# A nanobody against a family 13 glycoside hydrolase

The target was a glycoside hydrolase of family 13 from Basidiomycota, possibly a single domain of it.

Target sequence: MNNLETKYGWLSAPQAYVSLKHEVDKVIVFERAGVLFIFNFHPTQSFSDYRVGVEESGEYSVVLSSDEKEFGGHERVDTSITHFTTPMEWNNRKNFLQVYIPNRTCLVLAKH

Starting nanobody, numbered sequentially along the chain: QVQLVESGGGLVQPGGSLRLSCAASGFSNRILSSGWYRQAPGKQRELVARFNTGGTTNYADSVKGRFTISGDNAKNTVYLQMNSLKPEDTAVYYCNALEEDPDHPDLVRTYWGQGTQVTVSS

This is the structural model for those sequences.
Amino acid sequence: MNNLETKYGWLSAPQAYVSLKHEVDKVIVFERAGVLFIFNFHPTQSFSDYRVGVEESGEYSVVLSSDEKEFGGHERVDTSITHFTTPMEWNNRKNFLQVYIPNRTCLVLAKH
Amino acid sequence: QVQLVESGGGLVQPGGSLRLSCAASGFSNRILSSGWYRQAPGKQRELVARFNTGGTTNYADSVKGRFTISGDNAKNTVYLQMNSLKPEDTAVYYCNALEEDPDHPDLVRTYWGQGTQVTVSS
């Protein structure tokens, strides 16, 4: 927790919008400059179709994942998948995606 | 369990029309969204048309004015009326639906049909 706050606090030239801090699921979601960041801090629980709010409609793909082998990950994230927005409000964003979020993983998604 | 069954695909001449149907069954919870996607050989799957709870619709730019999505709640069926068909519309068309998850509000359940082939050729 502290390292993540330091890392992202340091990187936060401001205007990050935090759409979710879920205490039970241990999931944090925020957007900065049109880029979507998803963190699953849960030690054991992965989520297969997690609803994540995004402001701009479009097609998104994972462009960075901490689930890569060099980070101790298990290579569970397929970066070739296209995620289509649904134009229904979720967590105060105009649209949502559904995303696979492995346990103990950070994902970064960007619009095509 | 949950099934999405597409029908109405086939071979049609340029300028022709087809009506696709997606019959849904086995859902126990509210359907948030349903729609049609297509995938041509060698291309990525793309959105064609989507109908959301509350009446909002979305269309791909390439089909606007030619395709119309509609629903029949009594039959749990979503339709895609395809007019003025072009060879570029040749693809497998997939029905898609998102169901609310009653046990976990932050999850949705995503379903896809098996697809129906549409071929536009002289």

None of these binders was made or tested, so every structure and outcome is a prediction.

## Trial 1: Asp106→Ala

We began in the binder's CDR3, where Asp106 hydrogen-bonded to target His22, lay against Tyr50 and sat near the like-charged Asp25. Asp106→Ala was expected to leave affinity about intact, and the starting design remained the incumbent.

Alanine kept the Tyr50 contact and a backbone hydrogen bond with target Arg51, which also gained a salt bridge to binder Glu100. Losing the His22 bond and relieving the repulsion may have cancelled out.

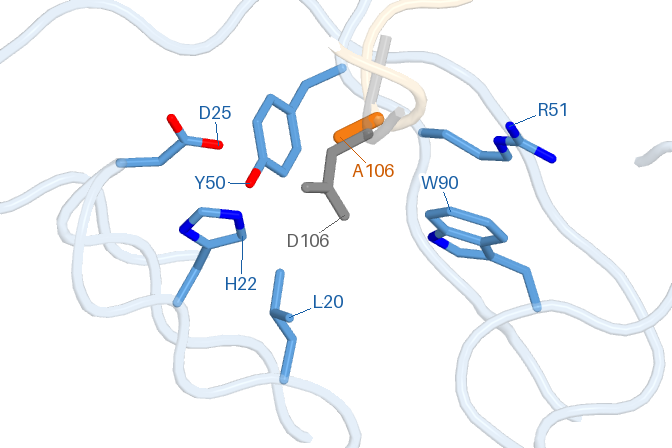
Asp106→Ala near target His22, Asp25, Tyr50 and Arg51, with the old side chain gray, the new one orange and target residues blue. Dashes in these pictures mark polar contacts in a single prediction; some don't hold up in repeat predictions, and the text doesn't count them.

## Trial 2: His104→Arg

Nearby, binder His104 hydrogen-bonded to target Asp25. The His104→Arg variant's engagement with the target was predicted to intensify, and it became the incumbent.

Arginine formed a salt bridge with Asp25. A positive charge plausibly helped at this stage, when the binder's own Asp106 still lay close to that acid.

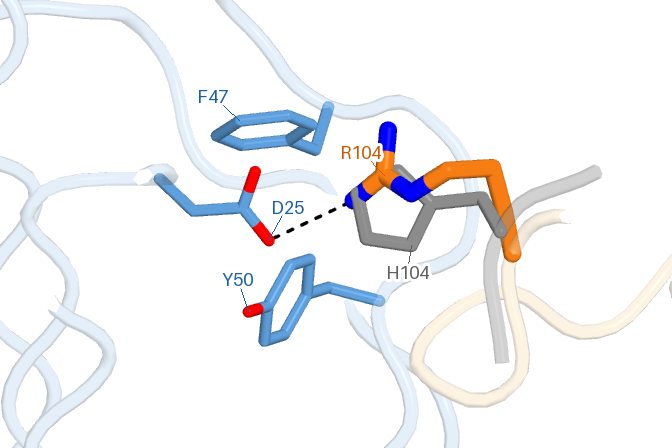
His104→Arg with target Asp25, Phe47 and Tyr50.

## Trial 3: Gly54→Asn/Asp106→Tyr

Gly54, in CDR2, had no lasting target contact, while Asp106 still sat by target His22, Asp25 and Tyr50. Placed in the incumbent, Gly54→Asn/Asp106→Tyr was predicted to favor binding, and both mutations were carried forward.

Asn54 only grazed target Pro87 and Met88. Tyr106 kept the backbone bond with Arg51, nestled among Leu20, His22, Tyr50 and Trp90, and hydrogen-bonded to Asn91. An uncharged ring could cover this largely hydrophobic patch as alanine could not, although the paired mutations left the credit unsettled.

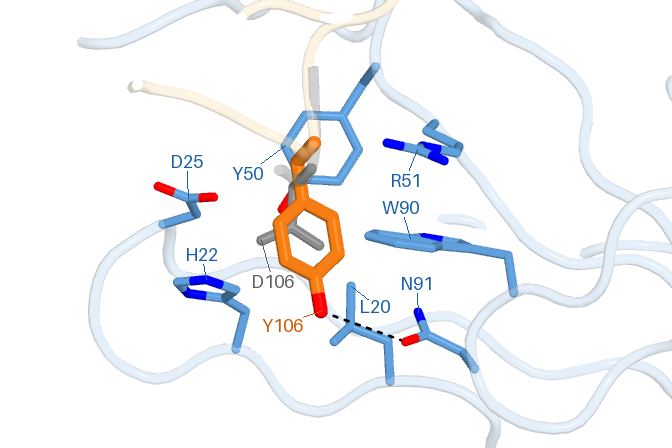
Asp106→Tyr among target Leu20, His22, Tyr50, Trp90 and Asn91.

## Trial 4: Asn52→Thr/Val108→Tyr

Asn52, in CDR2, touched target Met88. Val108, in CDR3, paired its backbone with target Asp49 and lay against Arg51 and Gln98. Asn52→Thr/Val108→Tyr was expected to lower affinity sharply, so the incumbent stayed.

The variant could not be placed reliably on the target. A bulky ring may have disrupted the close backbone pairing, but this trial could not separate the mutations.

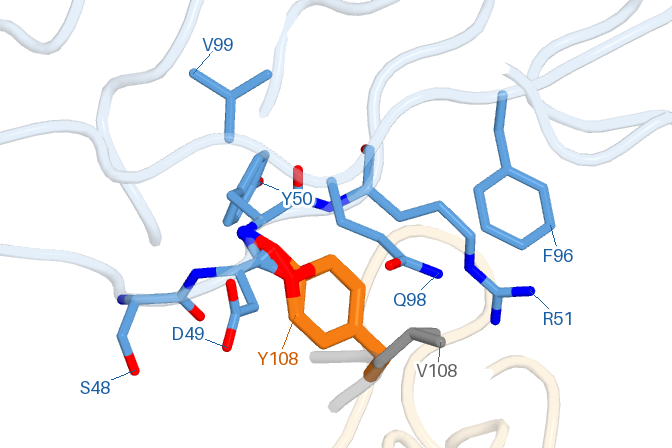
Val108→Tyr near target Asp49, Arg51, Phe96 and Gln98.

## Trial 5: Asn29→Gly

Over in CDR1, Asn29 made no steady contact with the target. The Asn29→Gly variant's predicted engagement strengthened, and it took over as incumbent.

Glycine made no steady contact either. Elsewhere, binder Arg50 gained a hydrogen bond to the backbone of target Thr85, and binder Asn58 left target Pro87. Glycine may have let the loop relax, but the contacts offered no direct explanation.

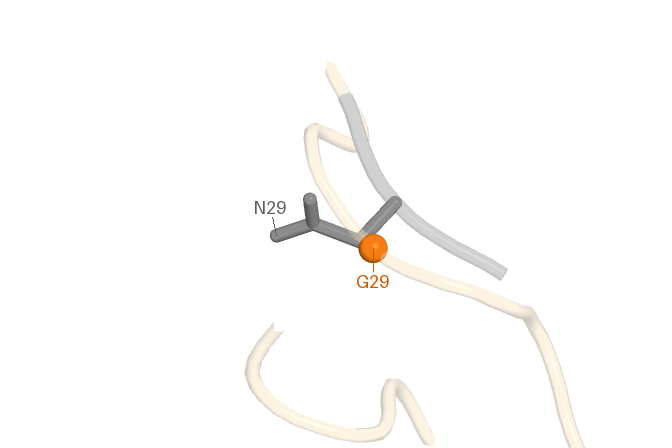
Asn29→Gly, with no target residue close enough to draw.

## Trial 6: Asn52→Thr/Arg109→His

Binder Asn52 now rested on target Pro87 and Met88, and Arg109, in CDR3, touched target Asp49. Asn52→Thr/Arg109→His appeared favorable to predicted binding, and both mutations joined the incumbent.

Thr52 kept the same partners, while His109 added a hydrogen bond to Asp49. Binder Arg50 and Thr56 settled against target Pro87 and binder Val108 reached target Phe96, although binder Asn54 lost Met88. Either a snugger CDR2 or the new bond could account for the gain. Since Thr52 was accepted here, Tyr108 became the likelier cause of the loss in trial 4.

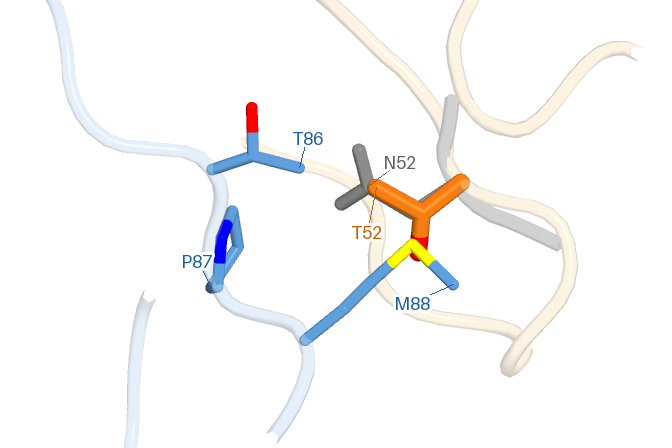
Asn52→Thr beside target Thr86, Pro87 and Met88.

## Trial 7: Leu98→Ala

Leu98, at the base of the binder's CDR3, leaned on target Thr86 and Phe96. Leu98→Ala was expected to lower affinity and was not kept.

Alanine lost both contacts and merely brushed target Gln98. Leucine's longer hydrophobic side chain was presumably needed to span the gap.

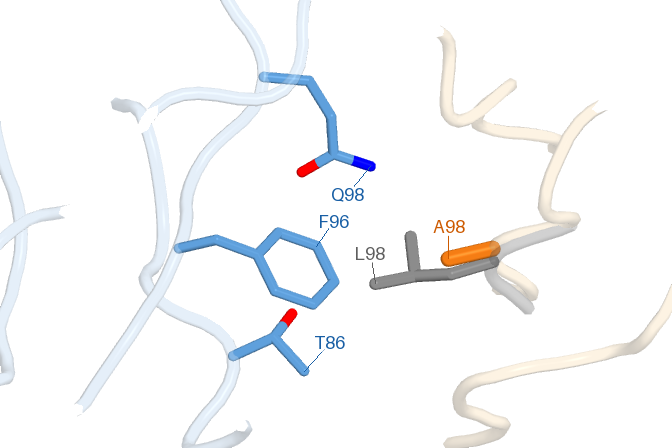
Leu98→Ala facing target Thr86, Phe96 and Gln98.

## Trial 8: Thr52→Phe

Back in CDR2, Thr52 sat against target Pro87 and Met88. With Thr52→Phe, engagement was predicted to fade, so threonine stayed.

The ring touched Thr86 and Pro87 but gave up Met88, and binder Arg50 and Thr56 both lost Pro87. The larger side chain probably held its neighbors away from this target loop.

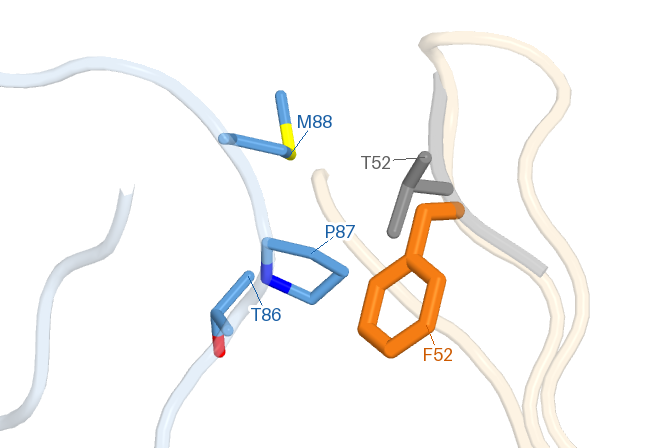
Thr52→Phe against target Thr86, Pro87 and Met88.

## Trial 9: Thr53→Ser

Next door, binder Thr53 only skimmed target Met88. Thr53→Ser seemed inconsequential for predicted binding, and the incumbent stood.

Serine made the same faint contact, suggesting that threonine's methyl group contributed little.

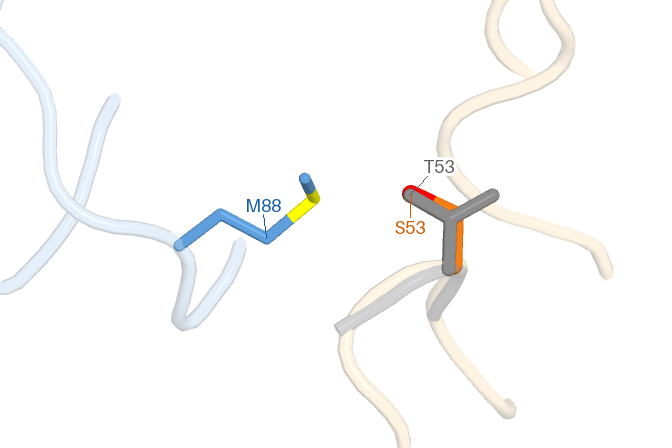
Thr53→Ser near target Met88.

## Trial 10: Tyr106→Phe

Binder Tyr106 lay among target Leu20, His22, Tyr50 and Trp90, with a hydrogen bond to Asn91. Tyr106→Phe was expected to leave affinity essentially intact, and tyrosine was retained.

Phenylalanine lost the Asn91 bond but preserved the ring contacts and the backbone bond with target Arg51, while binder Leu98 picked up target Gln98. The ring apparently mattered more than the hydroxyl.

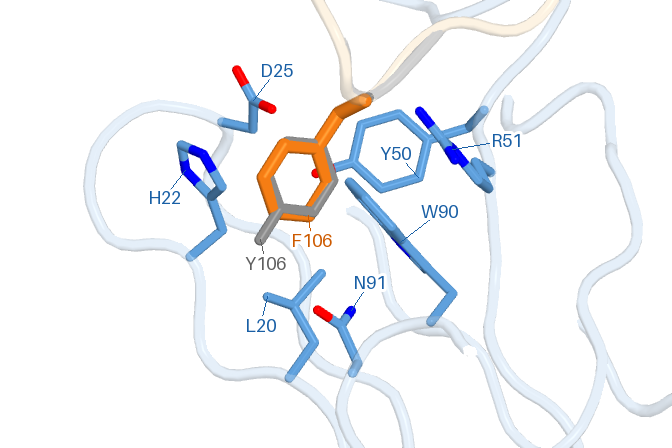
Tyr106→Phe among target Leu20, His22, Tyr50, Trp90 and Asn91.

## Trial 11: Ser33→Thr/Val108→Lys

Ser33, in CDR1, lightly touched target Thr86. Binder Val108 fitted against target Arg51, Phe96 and Gln98, its backbone bonded to Asp49. The Ser33→Thr/Val108→Lys variant's predicted engagement fell steeply, and it was set aside.

No dependable binding arrangement emerged. A long, positive lysine would plausibly be unwelcome beside target Arg51, though Thr33 could also have contributed.

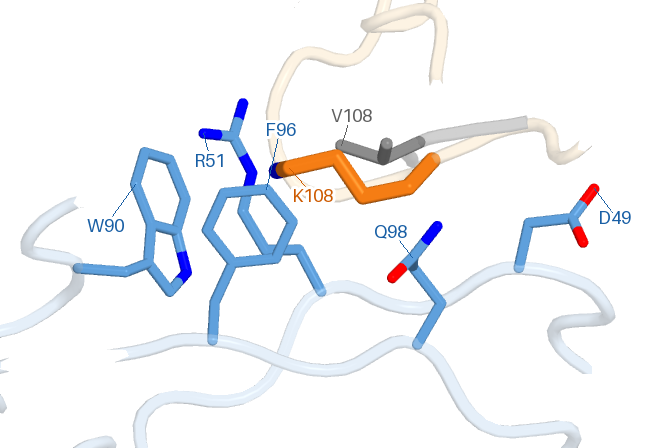
Val108→Lys overlaid on the incumbent's pose, near target Asp49, Arg51, Phe96 and Gln98.

## Trial 12: Leu32→Tyr/Val108→Phe

Leu32, in CDR1, contacted target Met88 and Phe96, and binder Val108 also bordered Phe96. In the incumbent, Leu32→Tyr/Val108→Phe was predicted to be strongly unfavorable to binding, and neither mutation was adopted.

The variant's position on the target was uncertain. Either new ring, or both together, may have overcrowded the space around Phe96.

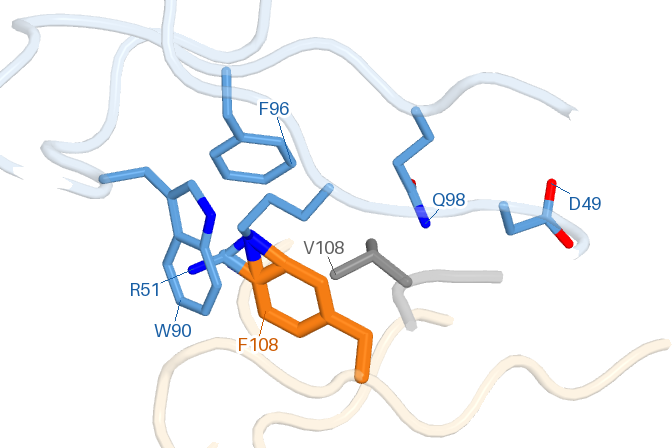
Val108→Phe near target Asp49, Arg51, Trp90, Phe96 and Gln98.

## Trial 13: Thr56→Val

Thr56, in CDR2, rested on target Pro87. Thr56→Val was expected to preserve affinity, and the incumbent was unchanged.

Valine held the same contact, and binder Leu98 gained target Gln98. Threonine and valine are similar in shape, so the hydroxyl probably added little against the proline ring.

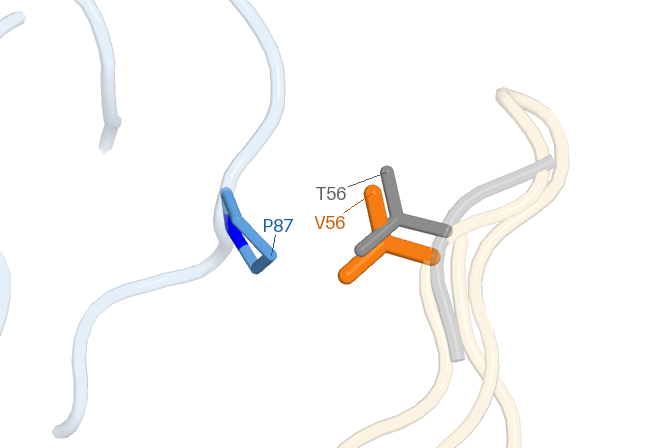
Thr56→Val beside target Pro87.

## Trial 14: Arg104→Val/Val108→Ile

By now binder Arg104 only grazed target Asp25 and Phe47, while Val108 remained tucked against Arg51, Phe96 and Gln98. The Arg104→Val/Val108→Ile variant's engagement was predicted to weaken drastically, and the incumbent held.

There was no trustworthy complex to inspect. Even isoleucine's extra carbon may have been too much at 108, although valine at 104 might instead have distorted the loop.

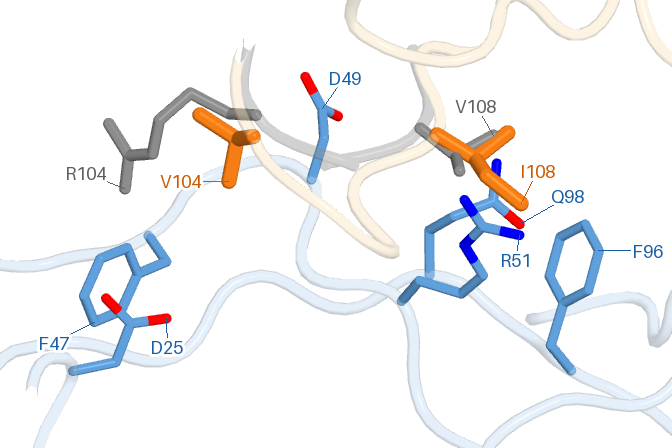
Arg104→Val/Val108→Ile overlaid on the incumbent's pose, near target Asp25, Phe47, Asp49, Arg51, Phe96 and Gln98.

## Trial 15: Arg104→Asn

Here Arg104, with its glancing contacts to target Asp25 and Phe47, was changed alone. Arg104→Asn appeared to matter little for predicted binding, and arginine stayed.

Asparagine had no persistent target contact. Binder Asn54 regained target Met88, and binder Tyr106 lost its bond to target Asn91. The charge at 104 thus seemed dispensable, perhaps because Asp106 was gone and the salt bridge had already lapsed. That pointed toward Ile108 in trial 14, without proving it.

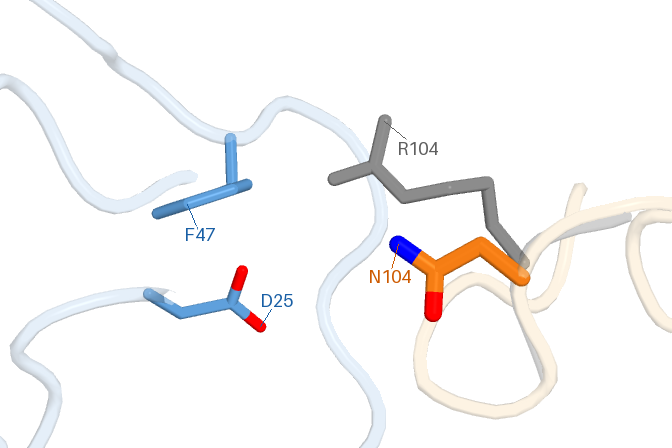
Arg104→Asn near target Asp25 and Phe47.

## Trial 16: Val108→Gln

Binder Val108 still lay against target Arg51 and Phe96, with backbone hydrogen bonds to Asp49 and Gln98. Val108→Gln was expected to lower affinity greatly and was rejected.

Again the binder found no convincing placement, and this time position 108 alone was responsible. Every replacement tried there was larger than valine, so the simplest inference was a tight site where a compact, β-branched residue supported the backbone pairing.

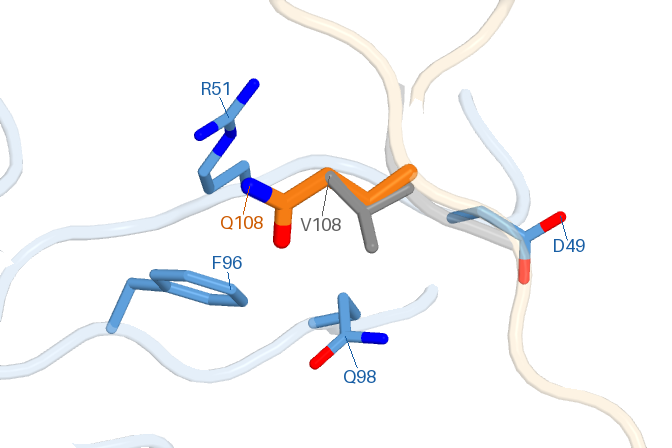
Val108→Gln overlaid on the incumbent's pose, near target Asp49, Arg51, Phe96 and Gln98.

## The overall design and what the target wanted

The best design, from trial 6, carried Asn29→Gly/Asn52→Thr/Gly54→Asn/His104→Arg/Asp106→Tyr/Arg109→His. It was predicted to bind far better than the start, with a confidently modelled interface.

Final sequence: QVQLVESGGGLVQPGGSLRLSCAASGFSGRILSSGWYRQAPGKQRELVARFTTNGTTNYADSVKGRFTISGDNAKNTVYLQMNSLKPEDTAVYYCNALEEDPDRPYLVHTYWGQGTQVTVSS

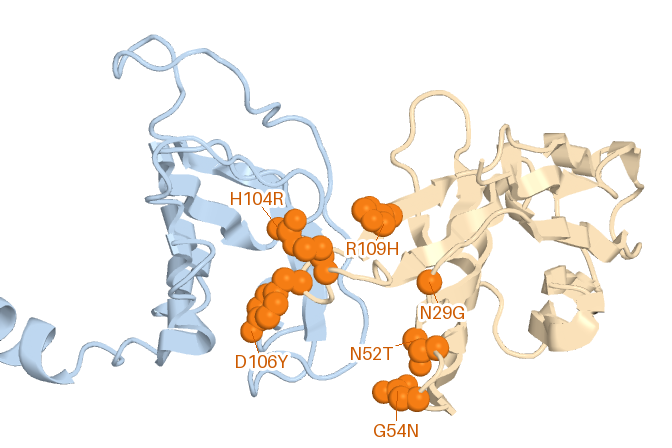
The final complex, with the target pale blue, the binder pale orange and side chains that differ from the start as orange spheres.

The predictions favored a CDR3 held by backbone bonds to target Asp49 and Arg51. They favored valine at binder position 108, an aromatic ring at 106 for the patch around target Tyr50 and Trp90, and leucine's hydrophobic reach at 98 toward target Thr86 and Phe96. Binder Glu100 and His109 supplied polar partners for target Arg51 and Asp49 respectively, though neither was tested alone.

Around target Pro87 and Met88, the predictions favored a small residue such as threonine at 52, which left room for binder Arg50 and Thr56. Glycine was preferred to asparagine at 29, for unclear reasons. Serine at 53, valine at 56 and, in the improved design, asparagine at 104 were tolerated.

The changes to avoid, by these predictions, were a bulky ring at 52, trimming Leu98 to alanine and, above all, a larger side chain at 108.